# Reshaping a minibinder against a VapC family toxin

The surface this binder covers is mostly helical, with hydrophobic patches interspersed with charged and polar side chains. It belongs to a type II toxin-antitoxin system VapC family toxin from Prosthecobacter sp., and the binder is a 78-residue minibinder.

Target: MSYWDTSALAKLYLQENDSAVFRARAVQDAPINTAHVARNELRAVFLRRESEGVIQAGAALLLFQDFEADIAAGMIFIQSETAAVQQEFVKVLEQCFLAAPPVFIRTNDALHIASARVLRQADFVTADNRQRVAAAHVGLNVV

Starting binder: DDEDEEEVAARLARYQEHSKRRKRLMRRLIRASKRAGLSEREIRKLLMKFRLDMRDVLFSSDEDEIVDIYEKFMPKIR

Predicted complex (target, then binder):
């Protein structure tokens, strides 16, 4: 069982140098887990790629629709932002910012990590090196 | 711009048609996999692979590319 942040999920929809590695893991782990915040972040990622000319006009909408179709097909599970996730989110922020030295973490990064911690036993999949540091700092098995 | 809007609308229409075909092919793949005795876990891995491979032809107007991908999965079931 694995939890995927937005940086890892994006590799499944965009053709990037390391996409093959993430695609192989998604097959191995199917279904994969993420959180509601990934919806907001993926929409922004796809729109930015389109505005930069990296993907065709209109492609951002269709890639996002395909992400939602993967959810509907049972390939991706969306974890709700429950009270347990909110409690873990506060703990993650404290563990990072009150550490000596502090570990930098953004709000949405902490939401991903908190959601993964609530799942227990989930490998944490990310393509972001700073996120790897934060996730490892709070005891997730980062892959 | 009207030309950009027509290109975007054409991509949406192709995506919607491919999406309908993918759903039909997935149902056939699931049924064939169950007949072949695959476990739920094996079927989920197969479907994830199928969906990821189909993403390579997401905006294609070539119906045969979609069927070709499906046919690659049929030998794995039998």
């Amino acid at each position: 069982m694995s939890y995927w942040d937005t940086s890892a999920l994006a590799k499944l929809y965009l053709q990037e140098n390391d996409s093959a590695v993430f695609r192989a893991r998604a097959v191995q782990d199917a279904p994969i887990n993420t959180a509601h915040v990934a919806r907001n972040e993926l929409r922004a990622v796809f729109l930015r790629r389109e505005s930069e000319g990296v993907i065709q006009a209109g492609a951002a909408l269709l890639l996002f629709q395909d992400f939602e179709a993967d959810i509907a097909a049972g390939m991706i599970f969306i974890q709700s932002e429950t009270a347990a996730v909110q409690q873990e989110f506060v703990k993650v922020l404290e563990q990072c910012f009150l550490a000596a030295p502090p570990v930098f973490i953004r709000t949405n990064d902490a939401l991903h990590i908190a959601s993964a911690r609530v799942l227990r036993q989930a490998d944490f999949v990310t393509a972001d090196n700073r996120q790897r540091v934060a996730a490892a700092h709070v005891g997730l098995n980062v892959v | 711009d009207d030309e950009d809007e027509e290109e975007v609308a054409a991509r949406l229409a192709r995506y919607q048609e491919h999406s309908k075909r993918r759903k039909r092919l997935m149902r056939r793949l699931i049924r064939a996999s169950k007949r072949a005795g695959l476990s739920e876990r094996e079927i989920r891995k197969l479907l994830m692979k199928f969906r990821l491979d189909m993403r390579d032809v997401l905006f294609s107007s070539d119906e045969d590319e979609i069927v070709d991908i499906y046919e690659k999965f049929m030998p794995k079931i039998r």

Every structure here is computed, as is every verdict on whether binding rises, falls or holds; nothing is measured. Each mutant is built from the incumbent, the best design so far, and compared with it. Swaps are always in the binder, and the partners they touch are the target's.

## 1. Leu52Gly/Arg55Pro

What happens if the second helix takes a glycine and a proline? Leu52 rests on the target's Leu12 and Arg23. Arg55 lies against Tyr13, hydrogen-bonds to the Leu12 backbone and forms salt bridges with Asp66 and Asp70.

The mutant is predicted to bind far more weakly, and the model cannot place it reliably. Both swaps remove contacting side chains and probably unsettle the helix.

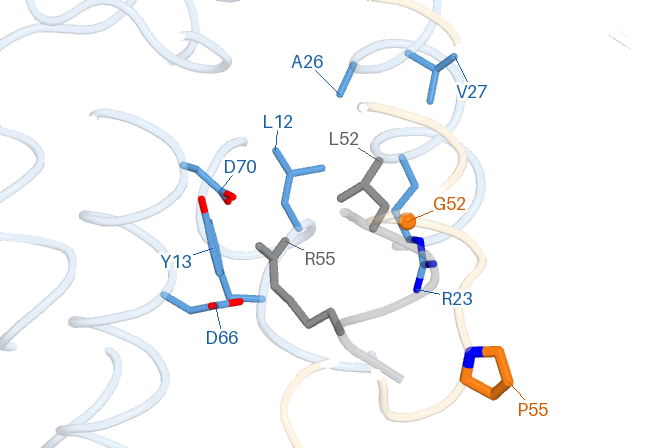
Leu52Gly/Arg55Pro laid onto the earlier pose, with old side chains gray, new ones orange and target residues, including Leu12, Arg23, Asp66 and Asp70, blue. Throughout, dashed lines are the polar contacts of just the one model drawn; the discussion ignores those that don't recur across predictions.

## 2. Arg55Ala/Asp56Glu

How do helix-friendly replacements fare here? Arg55 bridges to the target's aspartates, while Asp56 pairs with Arg23 and hydrogen-bonds to Gln15.

The predicted effect is strongly negative. Ala55 hardly reaches the target, and Glu56 keeps Arg23 but loses Gln15. The missing polar contacts are the likely cost.

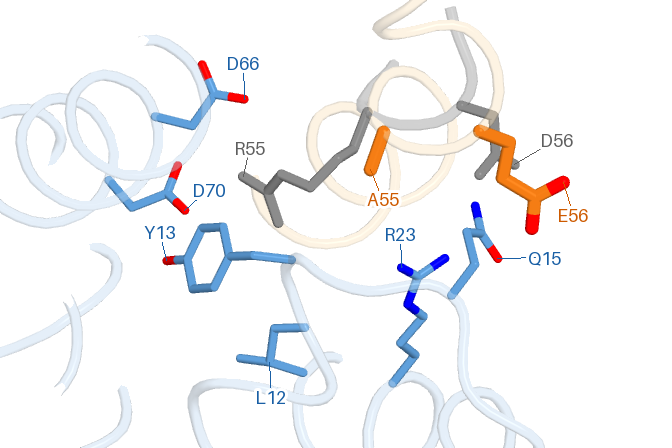
Arg55Ala/Asp56Glu near the target's Gln15, Arg23, Asp66 and Asp70.

## 3. Tyr15Gly/Lys45Arg/Lys49Asp

What follows from removing a ring and changing two lysines? Tyr15, in the first helix, covers Leu62, Gln65 and Asp66. Both lysines touch Val27, and Lys45 also meets Gln28.

Binding is predicted to weaken. Gly15 only grazes Leu62, while Arg45 and Asp49 stay on Val27. Lost ring packing or the reversed charge could contribute, but neither is tested alone.

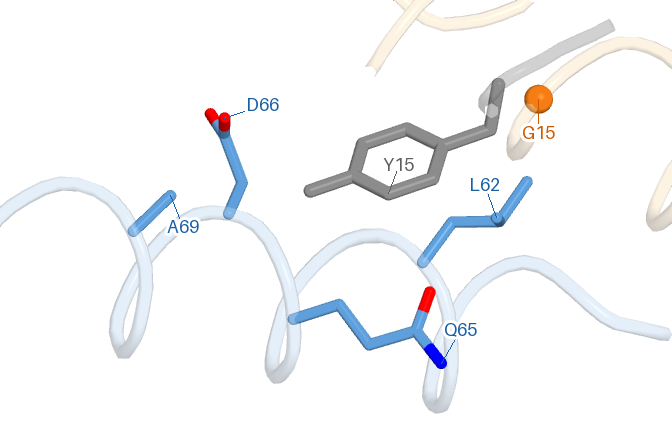
Tyr15Gly beside the target's Leu62, Gln65 and Asp66.

## 4. Arg22Pro/Leu58Met/Phe59Tyr

Can the first helix and the loop after the second change together? Arg22 forms a salt bridge with Asp66, Leu58 leans on that same aspartate, and Phe59 sits on the target's Ala59 and Leu62.

These swaps are predicted to destabilize the complex. Pro22 and Tyr59 make no lasting contact, and Met58 just brushes Asp66. Proline may distort the helix, and a hydroxyl may suit the hydrophobic patch poorly.

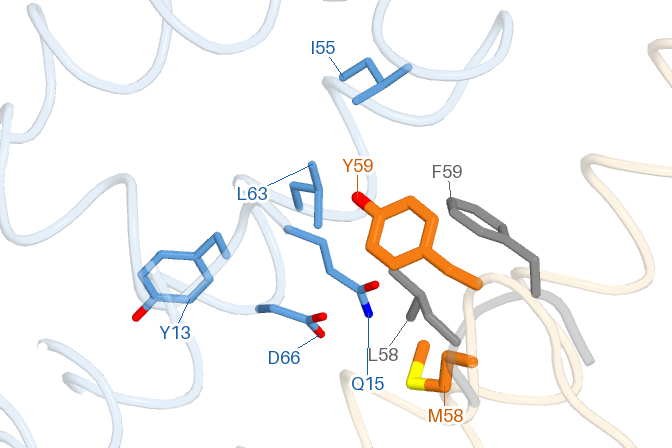
Phe59Tyr/Leu58Met, with the old binder laid onto the new pose, near the target's Leu63 and Asp66.

## 5. Arg44Asn/Lys45Gln

What if two positive residues become neutral amides? Early in the second helix, Arg44 lies on Ala30 and Pro31, and Lys45 on Val27 and Gln28.

This mutant is predicted to bind more tightly and becomes the incumbent. Asn44 adds contact with Met75, and Gln45 hydrogen-bonds to the Gln28 backbone. Compact amides plausibly suit this uncharged edge, though neither swap can claim the credit alone.

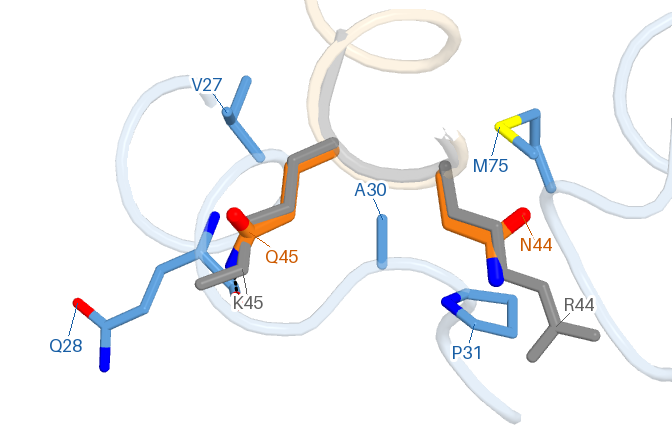
Arg44Asn/Lys45Gln against the target's Val27, Gln28, Ala30, Pro31 and Met75.

## 6. Tyr15His/Arg41Gln/Arg55Tyr

Alongside two other swaps, can tyrosine do an arginine's job? Tyr15 spans Leu62, Gln65 and Asp66, Arg41 skims Gln28, and Arg55 holds both aspartates.

The model predicts much weaker binding. His15 keeps Leu62 and Asp66, and Gln41 sits clear. Tyr55 hydrogen-bonds to Asp70 and the Asp66 backbone, but it offers no positive charge and loses the Leu12 backbone bond, which probably matters.

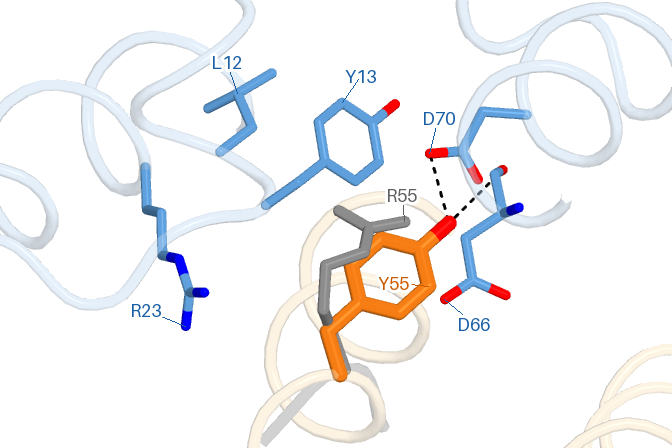
Arg55Tyr among the target's Leu12, Tyr13, Asp66 and Asp70.

## 7. Arg51Asn/Asp56Glu/Phe59Ala

What comes of shortening two side chains and lengthening another? Arg51 pairs with Asp70 and lies along Ala69 and Ala73. Asp56 engages Gln15 and Arg23, and Phe59 covers the target's Ala59, Leu62 and Leu63.

A large destabilization is predicted. Asn51 retains only a hydrogen bond to Asp70, Glu56 again loses Gln15, and the new alanine leaves the hydrophobic patch. The losses may compound.

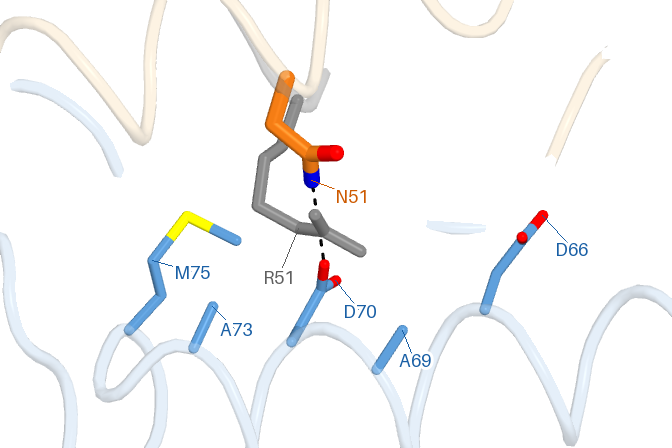
Arg51Asn near the target's Ala69, Asp70 and Ala73.

## 8. Glu5Arg/Tyr15Gly/Asn44Asp

How does Tyr15Gly behave in different company? Glu5 has no regular partner, Tyr15 covers Leu62, Gln65 and Asp66, and Asn44 touches Ala30, Pro31 and Met75.

Predicted binding is essentially unchanged, so the incumbent stays. Arg5 remains free and Asp44 loses Met75. The binder's Leu12 now settles on Gly58 and Leu61, perhaps offsetting the missing ring.

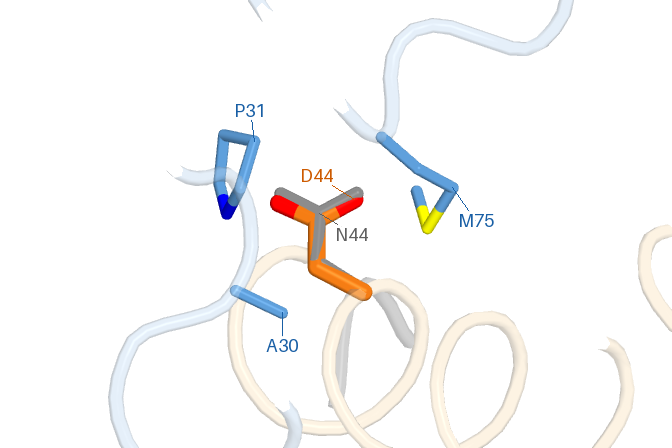
Asn44Asp beside the target's Ala30, Pro31 and Met75.

## 9. Leu12Ile/Arg51Asn

What does a branched side chain do when paired with Arg51Asn? The binder's Leu12 scarcely meets Leu62, while Arg51 engages Ala69, Asp70 and Ala73.

The predicted effect is negative. Ile12 reaches Gly58, but Asn51 trades packing and a salt bridge for a hydrogen bond, and Tyr15 slips off Gln65. Either loss could contribute in this setting.

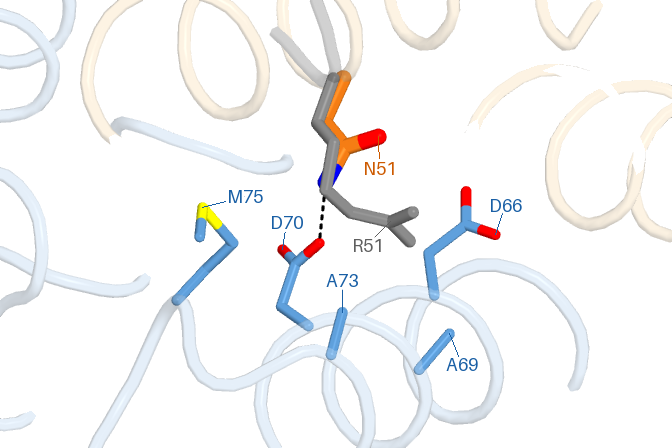
Arg51Asn facing the target's Asp66, Ala69, Asp70 and Ala73.

## 10. Arg41Lys/Leu58Met

Do two conservative swaps register? Arg41 is at the fringe of Gln28, and Leu58 rests on Asp66.

Predicted binding holds level, and neither swap is kept. Lys41 makes no stable contact. Met58 extends to Leu62 and Leu63 while the binder's Phe59 gives up Leu63, so packing seems merely redistributed.

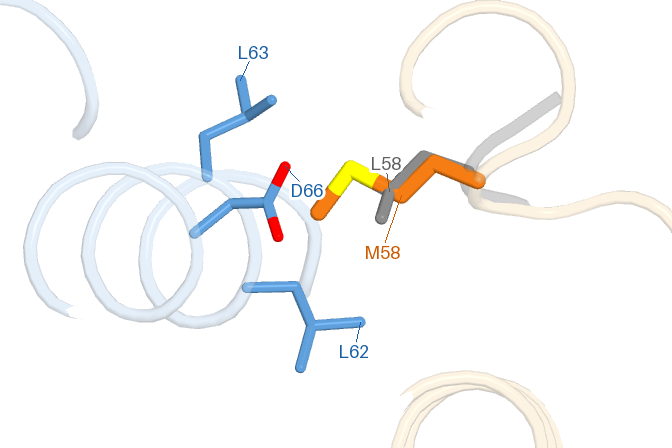
Leu58Met against the target's Leu62, Leu63 and Asp66.

## 11. Arg22Phe/Lys49Ser/Arg55Trp

What if aromatic rings and a serine replace three positive residues? Arg22 pairs with Asp66, Lys49 touches Val27, and Arg55 links Asp66 and Asp70 to the target's Leu12 and Tyr13.

The complex is predicted to be greatly destabilized. The binder shifts, Phe22 loses contact and Ser49 nearly does. Trp55 keeps the Leu12 backbone bond but leaves both aspartates, suggesting again that charge matters here.

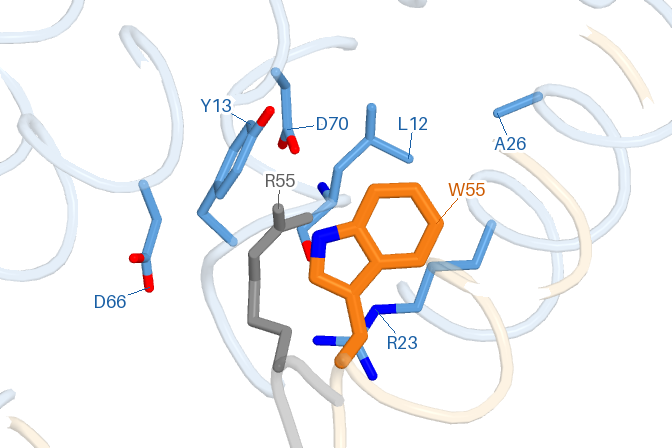
Arg55Trp near the target's Leu12, Arg23, Asp66 and Asp70.

## 12. Leu12Ile/Tyr15Gly/Ser19Leu

What happens when bulk moves along the first helix? The binder's Leu12 grazes Leu62, Tyr15 covers Leu62, Gln65 and Asp66, and Ser19 has no consistent partner.

Tighter binding is predicted, making this the new incumbent. Ile12 fits against Gly58 and Leu61, and Leu19 takes over Gln65 and Asp66. Gly15 may leave room for both. Ile12 and Gly15 have each appeared without a predicted gain, so Leu19 or the combination probably matters.

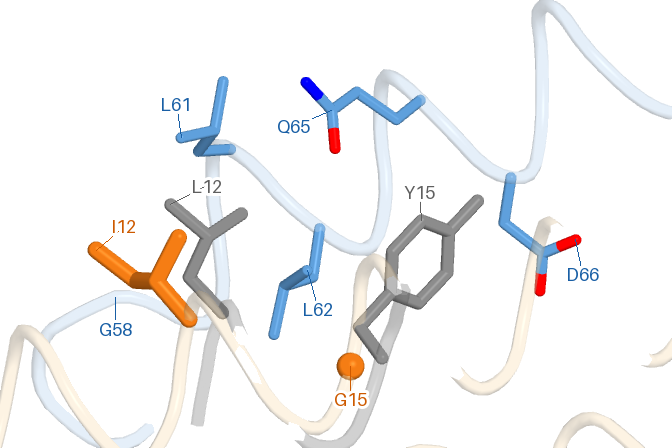
Tyr15Gly/Leu12Ile along the target's Gly58, Leu61, Leu62, Gln65 and Asp66.

## 13. Arg51Asn/Ile66Leu/Ile69Val

How does Arg51Asn fare now, with two swaps in the third helix? Arg51 bridges to both Asp66 and Asp70, while the binder's Ile66 and Ile69 make no sustained target contact.

The predicted effect is neutral, and the incumbent stands. Leu66 and Val69 stay off the target. Asn51 hydrogen-bonds to Asp70, and the binder's Arg22 gains a salt bridge there, possibly compensating.

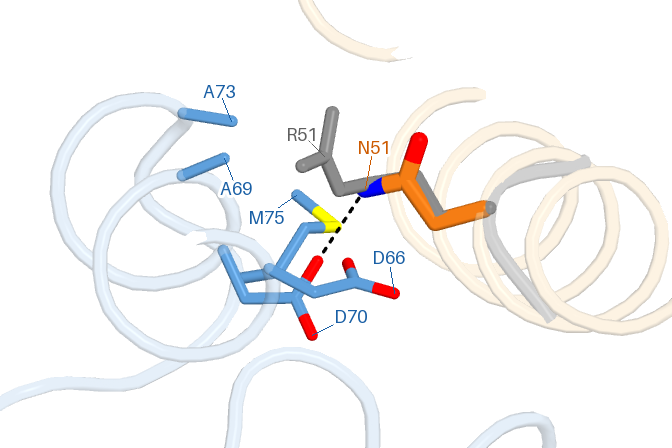
Arg51Asn by the target's Asp66, Asp70 and Ala73.

## 14. Arg11Gln/Leu19Tyr

What do an amide and a ring bring to the first helix? Arg11 hydrogen-bonds to Gln56 and the Ala57 backbone, and Leu19 lies on Gln65 and Asp66.

The mutant is predicted to bind more weakly. Gln11 preserves those bonds, but Tyr19 moves to Ala69 and the binder's Leu58 leaves Asp66. Poorer packing there is a plausible cause, although the lost charge could contribute.

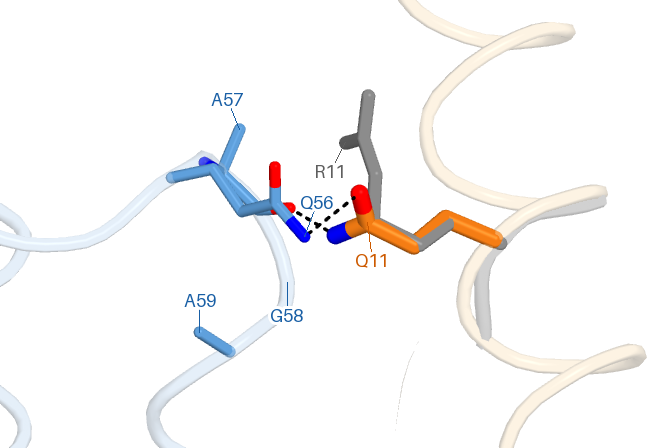
Arg11Gln beside the target's Gln56 and Ala57.

## 15. Arg22Tyr/Phe59Trp

How are two large aromatics received? Arg22 pairs with Asp66, and Phe59 covers the target's Ala59, Leu62 and Leu63.

Predicted stability stays about the same, so neither is adopted. Tyr22 loses contact, suggesting that this salt bridge is dispensable here. Trp59 still covers Ala59 and Leu62, exchanging Leu63 for Gln56.

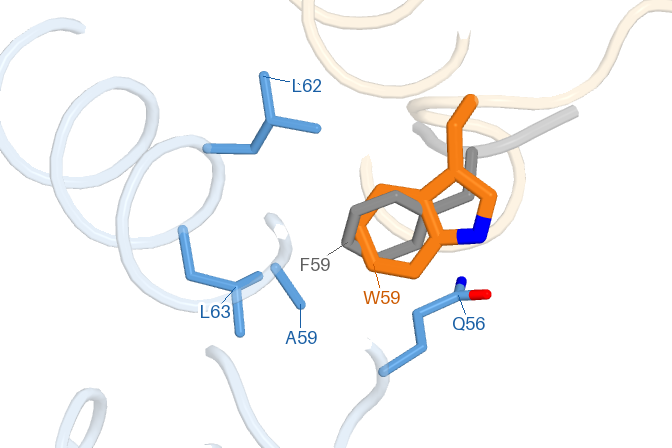
Phe59Trp over the target's Gln56, Ala59, Leu62 and Leu63.

## 16. Leu19Glu/Leu58Gln

Would polar residues suit the neighborhood of Asp66? Both leucines lean on it, with Leu19 also touching Gln65 and Leu58 touching Leu62.

The swaps are predicted to destabilize the complex. Gln58 hydrogen-bonds to Asp66 but loses its packing, and Glu19 brings a negative charge close to that aspartate. Repulsion and reduced burial probably outweigh the new bond.

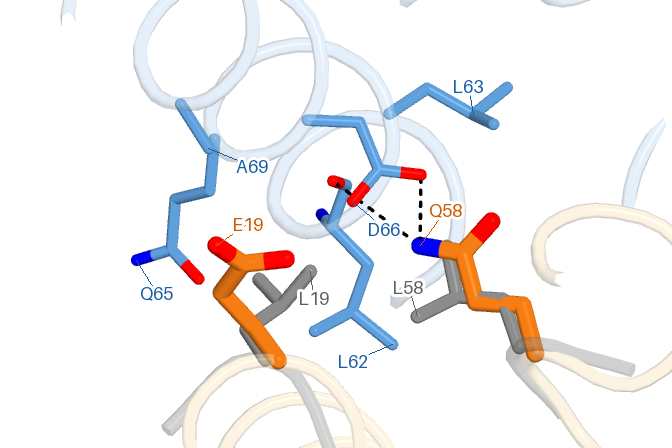
Leu58Gln/Leu19Glu around the target's Leu62, Gln65, Asp66 and Ala69.

## 17. Gly15Ala/Asn44Gln/Arg51Glu

What do two small extensions and a charge reversal produce? Gly15 is just within reach of Leu62, Asn44 touches Ala30, Pro31 and Met75, and Arg51 pairs with both aspartates.

Predicted binding weakens sharply. Ala15 meets Leu62, Gln44 loses Met75, and the binder's Leu19 comes off Gln65 and Asp66. Glu51 sits near Asp66 and Asp70, making repulsion the leading suspect.

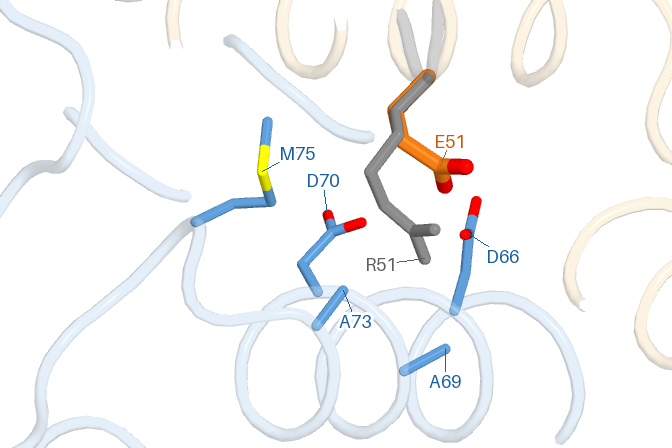
Arg51Glu next to the target's Asp66 and Asp70.

## 18. Gln45Arg/Arg51Leu

What if one arginine arrives as another leaves? Gln45 touches Val27 and the Gln28 backbone, while Arg51 engages Asp66, Ala69, Asp70 and Ala73.

No appreciable change is predicted, and the incumbent remains. Arg45 reproduces the glutamine's contacts, and Leu51 turns to Met75. New hydrophobic packing may balance the lost salt bridges.

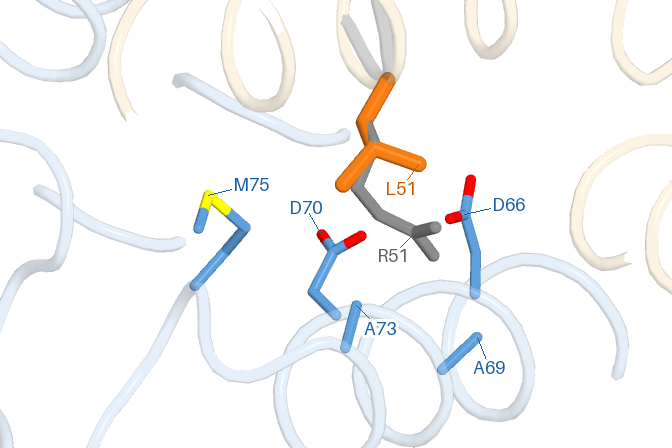
Arg51Leu near the target's Asp70, Ala73 and Met75.

## What this target wants

The best design is mutant 12, carrying Leu12Ile/Tyr15Gly/Ser19Leu/Arg44Asn/Lys45Gln. It is predicted to bind far more tightly than the start, with a confidently modelled interface.

Final binder: DDEDEEEVAARIARGQEHLKRRKRLMRRLIRASKRAGLSEREINQLLMKFRLDMRDVLFSSDEDEIVDIYEKFMPKIR

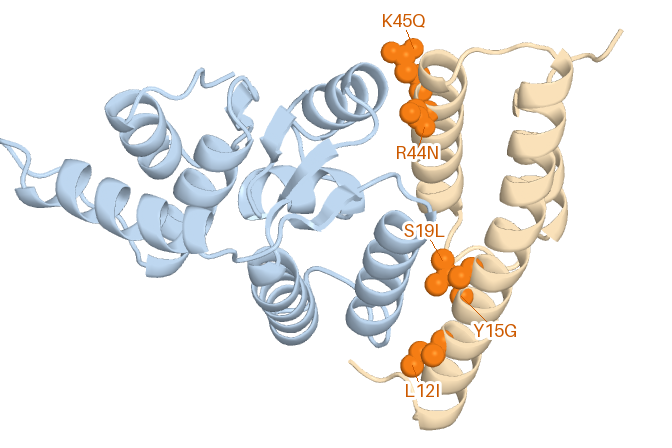
The final complex, with the target pale blue, the binder pale orange and side chains that differ from the start as orange spheres.

The predictions favor keeping the binder's Arg55 against the target's Asp66 and Asp70, with Leu52 and Asp56 reaching toward Arg23. Every mutant altering these binder positions is predicted to bind far more weakly, although none changes just one residue.

Around the target's Gly58 to Asp66, they favor hydrophobic packing: Ile12 and Leu19 combined with Gly15, leucine or methionine at binder position 58, and phenylalanine or tryptophan at 59. Along the target's Val27 to Pro31, the binder's Asn44 and Gln45 are favored as a pair. Binder position 51 is more forgiving, tolerating asparagine or leucine in the final background.

The predictions argue against acidic residues at binder positions 19 and 51, proline within the contacting helices, and trading Arg55 for an uncharged side chain, however many contacts the replacement makes.